# Reading the interface between a minibinder and a tyrosine phosphatase

The starting design is a helical minibinder of 89 residues, modelled with its third and fourth helices lying against a protein-tyrosine-phosphatase from Dehalogenimonas.

Target sequence: MNKILFVCYANMCRSPMAEVLYKANMGRRQDEVQSCGTGAEDGCPASPGSVKAIARYQDNSGRPLSLRNHKSQALNHPLLKWADLVLTTDIGRSHSVRRFAPEEAYKVFTIGEFVGSGDQVPDPVGGTDADYQRCAKQLDDMTKLVASRLNDIENGRFTTEVASV

Starting design: MTLEELERRFAEILESDDPETARKALKLLRDYMKEDPQDSDKLRIILEFGAIKLERLMDPDEDDDFTDEELRKMLRGMQEALKEAIEDQ

In silico complex, binder last:
């Protein structure tokens, strides 16, 4: 069981979607999951495009995923201390987290680099419903890979496989 | 090597004023993990993440510009995480 913190800029689109998608995709894992933003204000709702896009996905009980009750939160030291793993949407967010708390940087990765794809998650803000849908689909795929990678690590994957990534 | 010995040697690397600090820390983590130690899941995650991060920092193709100060602060954070994991066992 791990404590996972997803990070984007505003905590209104990408990281809230990643949070709820990971919860839906973690299978038998009982990880705790939160999200925040490097430039977030506390208490903002998820963007309407994100609420709409995420409702196309289901939790383990078959209910549509929801961000209707989401409230944004800013990156802070208690959240970073709480986290076992910090996953950012892009390299810029990783750099912001490192500058904010370099002592936590050893557990900070972009989602893409953690899963070995190198992909970054573009900000859908100002886009169409299709842009939000593409973002949700990308995060759905990526969060499945995060859960798989954590299973591999906990099952004793050795440094040689890590080095080949 | 024991987990306590790993932490002690990690601390020794941090006390040095050696430009090879990242390489030495990575080698120490790799040598420890190669012995397939029976560590908690949390500790294994700390060790694996640390090794991955250090490998990326030493990859010349990675666009990552850690300052020496940031690198040493990160290694201190890892050391504290290792100490906490030892105390929790």
């Amino acid at each position: 069981m791990n404590k996972i913190l997803f990070v984007c800029y505003a905590n209104m689109c990408r990281s809230p979607m990643a949070e709820v998608l990971y919860k839906a995709n973690m299978g038998r894992r009982q990880d705790e999951v939160q999200s925040c933003g490097t430039g977030a204000e506390d208490g903002c709702p998820a963007s309407p495009g994100s609420v709409k896009a995420i409702a196309r996905y289901q939790d383990n009980s078959g209910r549509p995923l929801s961000l209707r009750n989401h409230k944004s939160q800013a990156l802070n030291h208690p959240l970073l201390k709480w986290a076992d793993l910090v996953l950012t949407t892009d390299i810029g967010r990783s750099h912001s987290v490192r500058r904010f708390a370099p002592e936590e940087a050893y557990k900070v990765f972009t989602i893409g680099e953690f899963v070995g794809s190198g992909d970054q998650v573009p900000d859908p803000v100002g886009g169409t419903d299709a842009d939000y849908q593409r973002c949700a689909k990308q995060l759905d795929d990526m969060t499945k890979l995060v859960a798989s990678r954590l299973n591999d690590i906990e099952n004793g994957r050795f440094t040689t496989e890590v080095a080949s990534v | 090597m024991t987990l306590e010995e790993l932490e002690r040697r990690f601390a020794e690397i941090l006390e040095s004023d050696d430009p090879e600090t990242a390489r030495k820390a990575l080698k120490l983590l790799r040598d420890y993990m190669k012995e397939d130690p029976q560590d908690s899941d949390k500790l294994r995650i700390i060790l694996e993440f640390g090794a991955i991060k250090l490998e990326r920092l030493m990859d010349p193709d990675e666009d990552d510009d850690f300052t020496d100060e940031e690198l040493r602060k990160m290694l201190r954070g890892m050391q504290e995480a290792l100490k906490e994991a030892i105390e929790d066992q």

Every structure and effect described here is predicted, and none is measured.

On binder helix 3, F49 rests against a hydrophobic patch formed by the target's F109, F114 and I153. Helix 4 lays M74, M78 and A81 against the target's Y106. The binder's loop between these helices meets the target's R98, offering it the negative charges of D64 and D65 and the ring of F66.

Each mutant is made from the best design so far, the incumbent, and compared with it. Replacements carry forward only when a mutant becomes the incumbent.

## The helices and their connecting loop

E48Y/M74F puts an aromatic ring on each contact helix. The binder's E48 starts out against the target's I153, and its M74 against the target's A105 and Y106. The pair is predicted to destabilize the complex. Y48 meets the target's F158 and T159, while F74 keeps methionine's partners. Elsewhere, binder F66 leaves target A105, and binder E84 loses its salt bridge to target K81. The added bulk may disturb how the helices sit, though either replacement could be responsible.

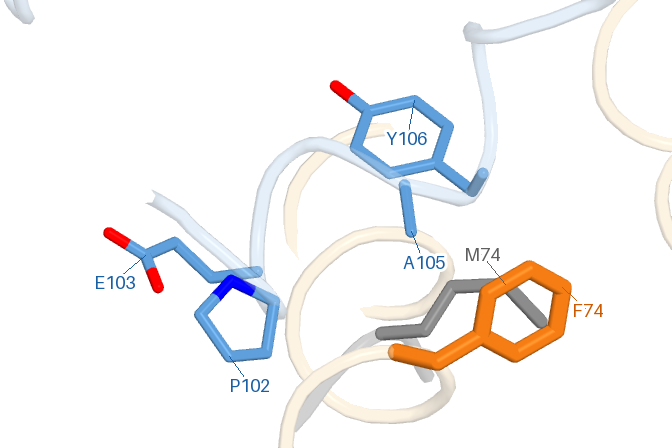
M74F beside target A105 and Y106, with the old side chain in gray, the new one in orange and target residues in blue. These views use one predicted model apiece and draw its polar contacts as dashes; the discussion ignores those that don't recur across predictions.

R56K/F66W alters an arginine that leans on the target's E113 and pairs with its charge, along with the loop phenylalanine that touches the target's R98 and A105. Predicted binding is essentially unchanged. K56 retains the salt bridge, and W66 has the same neighbors as the smaller ring. Both replacements probably preserve enough of the original chemistry to do the same job.

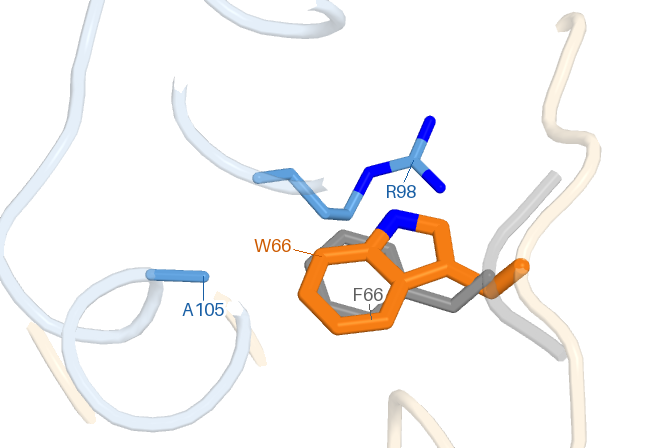
F66W with the target's R98 and A105.

T21V exchanges a hydroxyl for a methyl group on binder helix 2, where threonine has no lasting contact with the target. By the model, this mutant is about as likely to bind as the incumbent. Valine makes no lasting contact either, so the interface presumably does not feel the change.

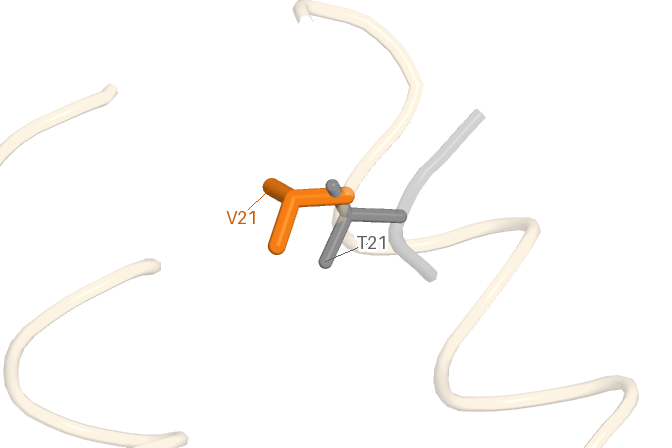
T21V, with no target residue near enough to draw.

## Helix 3 and the edges of the interface

K42F replaces a helix 3 lysine that only grazes the target's D84. It is predicted to diminish binding. Phenylalanine actually makes fuller contact with D84, but a nonpolar ring is a poor partner for a carboxylate. The likely lesson is that a nearby positive charge is worth more here than extra contact.

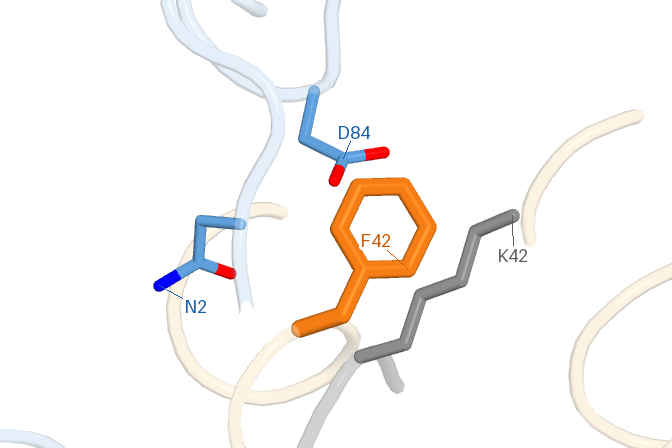
K42F near the target's N2 and D84.

K53I changes a lysine that lies along the target's Y106 and F109 and donates a hydrogen bond to the backbone of target V108. The model makes this mutant less likely to bind. I53 just brushes Y106, and the binder shifts, picking up some contacts while its F49 loses the target's F114. Lysine seems to help hold the binder in place with its long hydrocarbon stem and polar tip. Isoleucine has neither the reach nor a side chain that can donate a hydrogen bond.

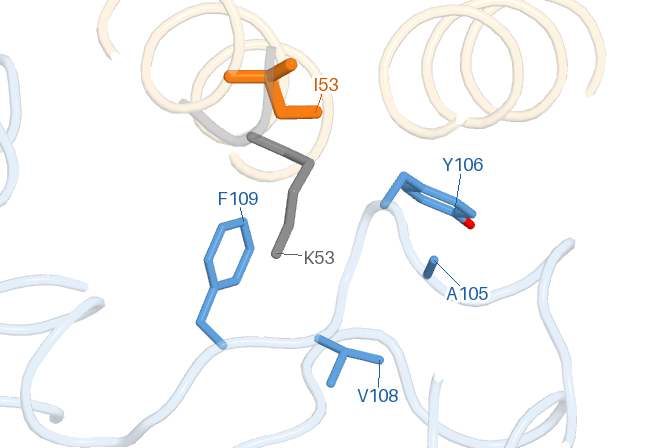
K53I among the target's A105, Y106, V108 and F109.

I45L/K73A reshapes a helix 3 residue that touches the target's I153 and shortens a helix 4 residue that touches the target's P102. Together they are predicted to stabilize the complex, and this mutant becomes the incumbent. L45 only skims the target's N2, I153 and E154, while A73 still reaches P102. These contacts do not explain the gain. Leucine and alanine both favor helices, which may help, but neither can be credited separately.

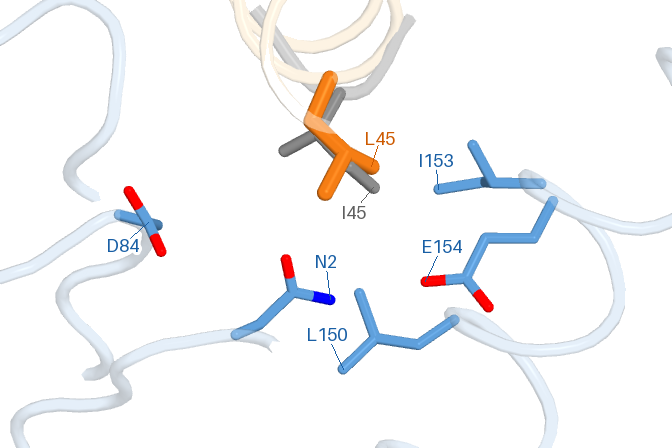
I45L with the target's N2, D84, I153 and E154.

D39L removes a negative charge from the binder loop before helix 3, at a position with no steady partner on the target. The predicted stability of the complex stays about level, so the replacement is left behind. Leucine finds no partner either, although binder I46 now touches target Y106. A hydrophobic side chain probably offers little when it has nothing to bury itself against.

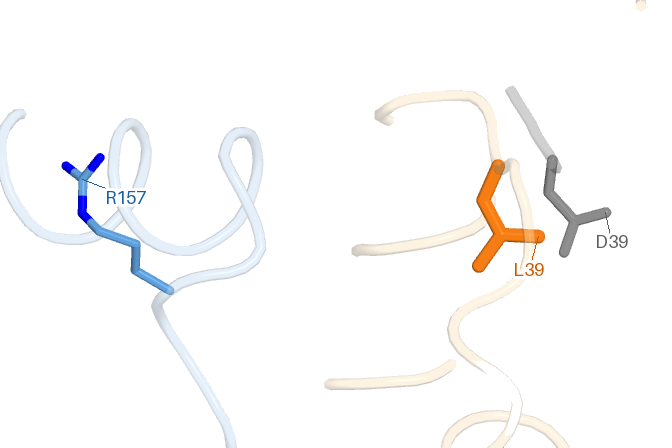
D39L and the target's R157.

## Where helix 4 meets the target's A105 and Y106

P37D/M74V combines a change at a loop proline, which has no stable target contact, with one at the methionine that covers the target's A105 and Y106. The mutant is predicted to destabilize the complex severely. D37 also lacks a partner, and V74 holds only Y106. The binder's K53 loses target F109, and its D65 loses the salt bridge to target R98. Short, branched valine may fit this site poorly, but removing the proline could also matter.

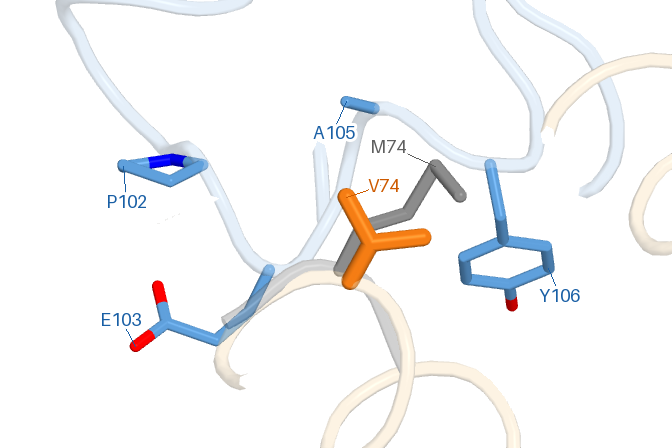
M74V facing the target's P102, E103, A105 and Y106.

R44E/M74I changes the same methionine and reverses the charge of binder R44, which rests on the target's E154 and hydrogen bonds to its backbone. By the model, binding becomes far less likely. E44 forms a salt bridge with target R157, and I74 touches both A105 and Y106. However, binder F66 comes away from A105, and binder E70 no longer nestles against the target's R98 and P102. Branching close to the backbone at position 74 may unsettle these neighbors, though the lost R44 hydrogen bond is another candidate.

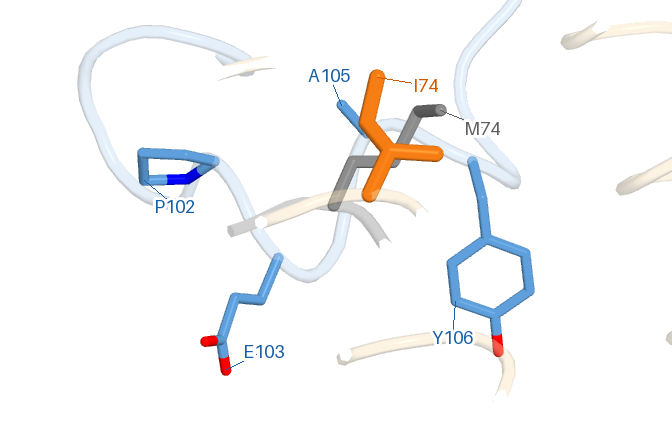
M74I alongside the target's P102, E103, A105 and Y106.

M74Y changes that methionine alone, at its seat on the target's A105 and Y106. This replacement is predicted to diminish binding. Tyrosine keeps both partners and adds a hydrogen bond to the Y106 backbone, but the binder moves and its K53 loses the hydrogen bond to target V108. The site appears to prefer a slender, flexible side chain, and a new hydrogen bond need not repay the cost of accommodating a rigid ring.

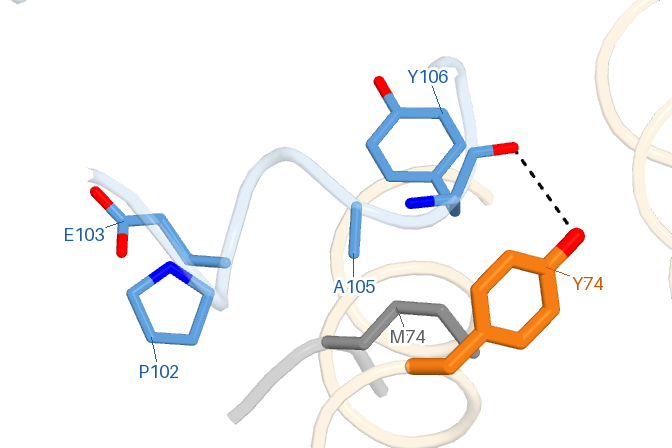
M74Y next to the target's P102, E103, A105 and Y106.

## The hydrophobic center and its neighbors

F49L trims the helix 3 ring that, in the incumbent, sits among the target's L85, K107, F109 and F114. It is predicted to boost binding, and it joins I45L/K73A in a new incumbent. Leucine keeps all of those partners, and binder L45 now settles against target D84. A plausible reading is that the smaller side chain fills the pocket adequately while letting the helix sit more comfortably.

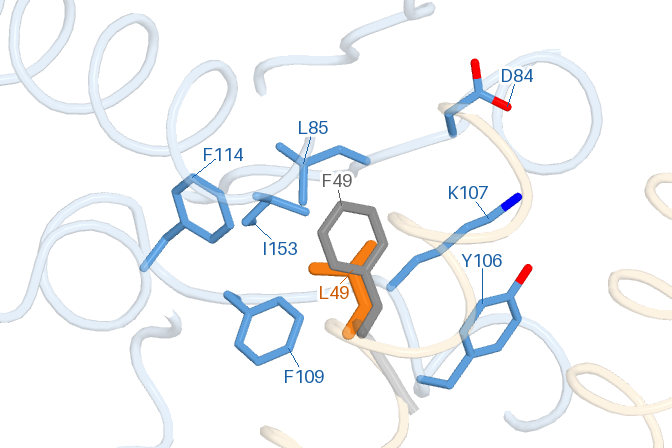
F49L surrounded by target residues including L85, K107, F109 and F114.

M78F/A81R enlarges two helix 4 residues near the target's Y106, which M78 contacts fully and A81 only lightly. The model sees no real change in the likelihood of binding, and the incumbent stands. Both new side chains lie against Y106, and R81 forms a salt bridge with target D84, while binder L45 loses its contact with that aspartate. The gains and the loss may offset each other.

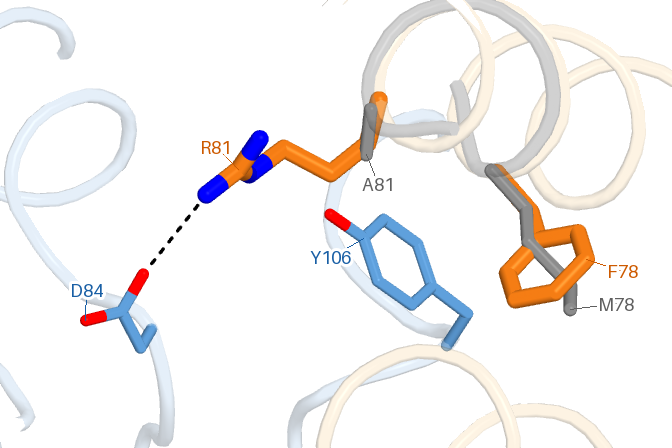
M78F/A81R with the target's D84 and Y106.

R56L removes the binder arginine that lies against the target's E113 and forms a salt bridge with it. The complex is predicted to be about as stable as before. Leucine touches both E113 and target F109, while binder L45 slips off target D84. Hydrophobic contact may compensate for the lost charge pair, which suggests that this salt bridge is dispensable.

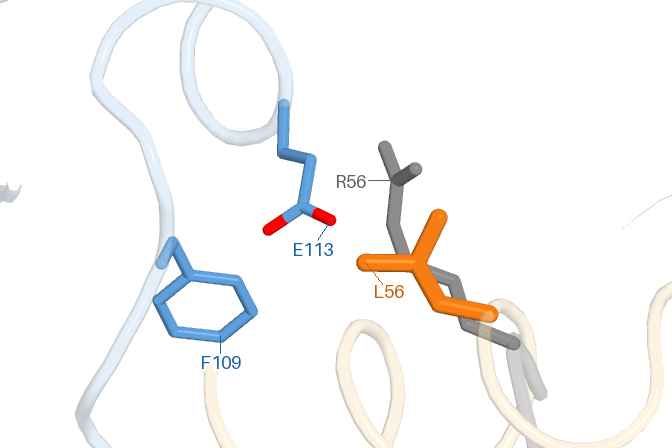
R56L beside the target's F109 and E113.

K42Y/M74F introduces two rings. In the incumbent, binder K42 rests on the target's D84 and forms a salt bridge with it, and binder M74 covers the target's A105 and Y106. The combination is predicted to diminish binding sharply. Both rings keep those neighbors, but the D84 salt bridge is gone. Binder K53 leaves Y106 and pairs with target E113, and binder E70 loses target P102. Both the lost charge and the rigid ring at position 74 probably contribute, although their shares cannot be separated.

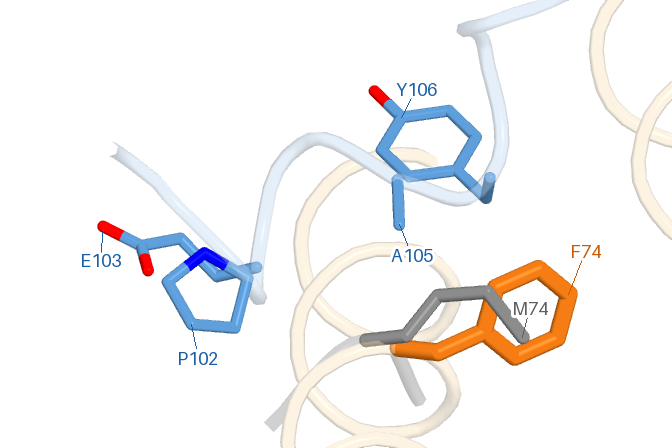
M74F with the target's P102, E103, A105 and Y106.

## The charged rim

E84Y replaces the helix 4 glutamate that forms a salt bridge with the target's K81. Predicted binding holds roughly steady. Tyrosine makes no persistent target contact, so the original pair probably contributes little, as is common for salt bridges exposed to water.

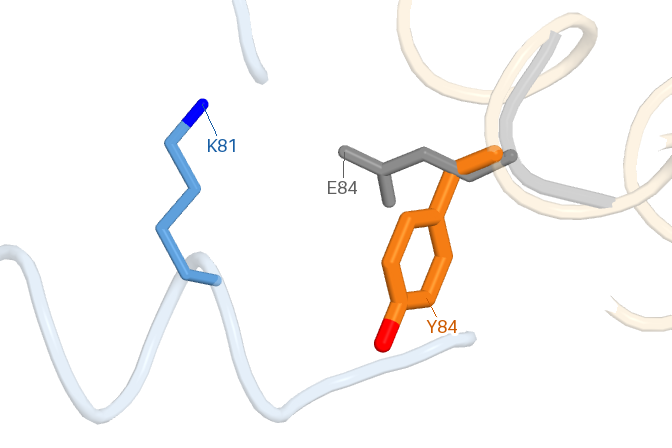
E84Y near the target's K81.

K42R offers a different positive group in place of the lysine that touches and pairs with the target's D84. By the model, the mutant is neither clearly more nor less likely to bind. Arginine makes only glancing contact with D84. Set beside the aromatic replacements, this suggests that positive charge in the area matters more than one exact salt bridge.

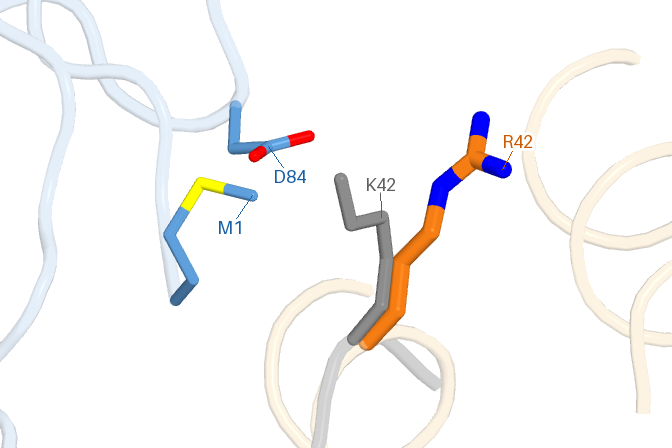
K42R with the target's M1 and D84.

I52M/A81R lengthens a helix 3 residue that touches the target's F109 and the helix 4 alanine that grazes the target's Y106. The predicted effect on the complex is negligible, and neither replacement is kept. M52 reaches target F114 as well as F109. R81 leans on Y106, pairs with target E104 and hydrogen bonds to the backbone of target K81, but it also approaches the positive charges of the target's K81 and K107. That repulsion may cancel the benefit of the added contacts.

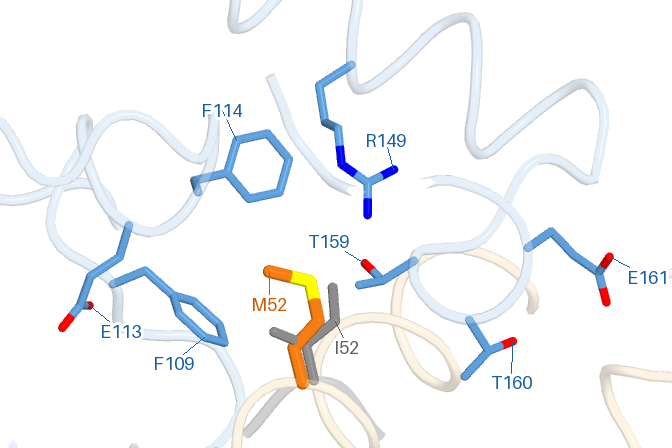
I52M among target residues including F109, E113 and F114.

## What this target wants from a binder

The best design overall carries I45L/F49L/K73A. By the model, it is far more likely to bind than the starting design, and its interface is predicted with confidence.

Final design: MTLEELERRFAEILESDDPETARKALKLLRDYMKEDPQDSDKLRLILELGAIKLERLMDPDEDDDFTDEELRAMLRGMQEALKEAIEDQ

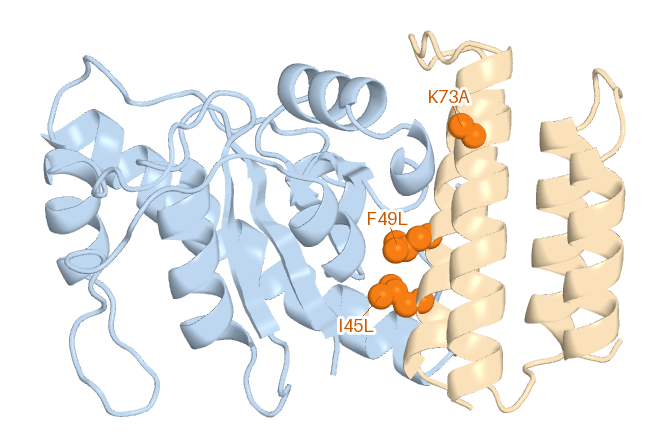
The whole final complex, with the target in pale blue, the binder in pale orange and side chains that differ from the start as orange spheres.

On helix 3, the predictions favor leucine over phenylalanine at position 49, set among the target's L85, K107, F109 and F114. They favor lysine at 53, which spans the target's Y106 and F109 and reaches its V108 backbone, and a positive side chain at 42, near target D84. Leucine at binder position 45 and alanine at 73 are favored as a pair.

On helix 4, the predictions favor flexible, unbranched methionine at 74, against the target's A105 and Y106. Every mutant with a ring or a branched side chain there is predicted to bind less well, although only tyrosine is tested alone. The best design also keeps binder D65 and E70 paired with target R98, next to an aromatic residue at binder position 66.

Binder positions 52, 56, 78, 81 and 84 accept the replacements tried without a predicted gain. The changes to avoid, by the model, are an aromatic ring in place of the charge at 42, a shorter nonpolar side chain at 53, and rigid or branched shapes at 74, even when they bring new contacts.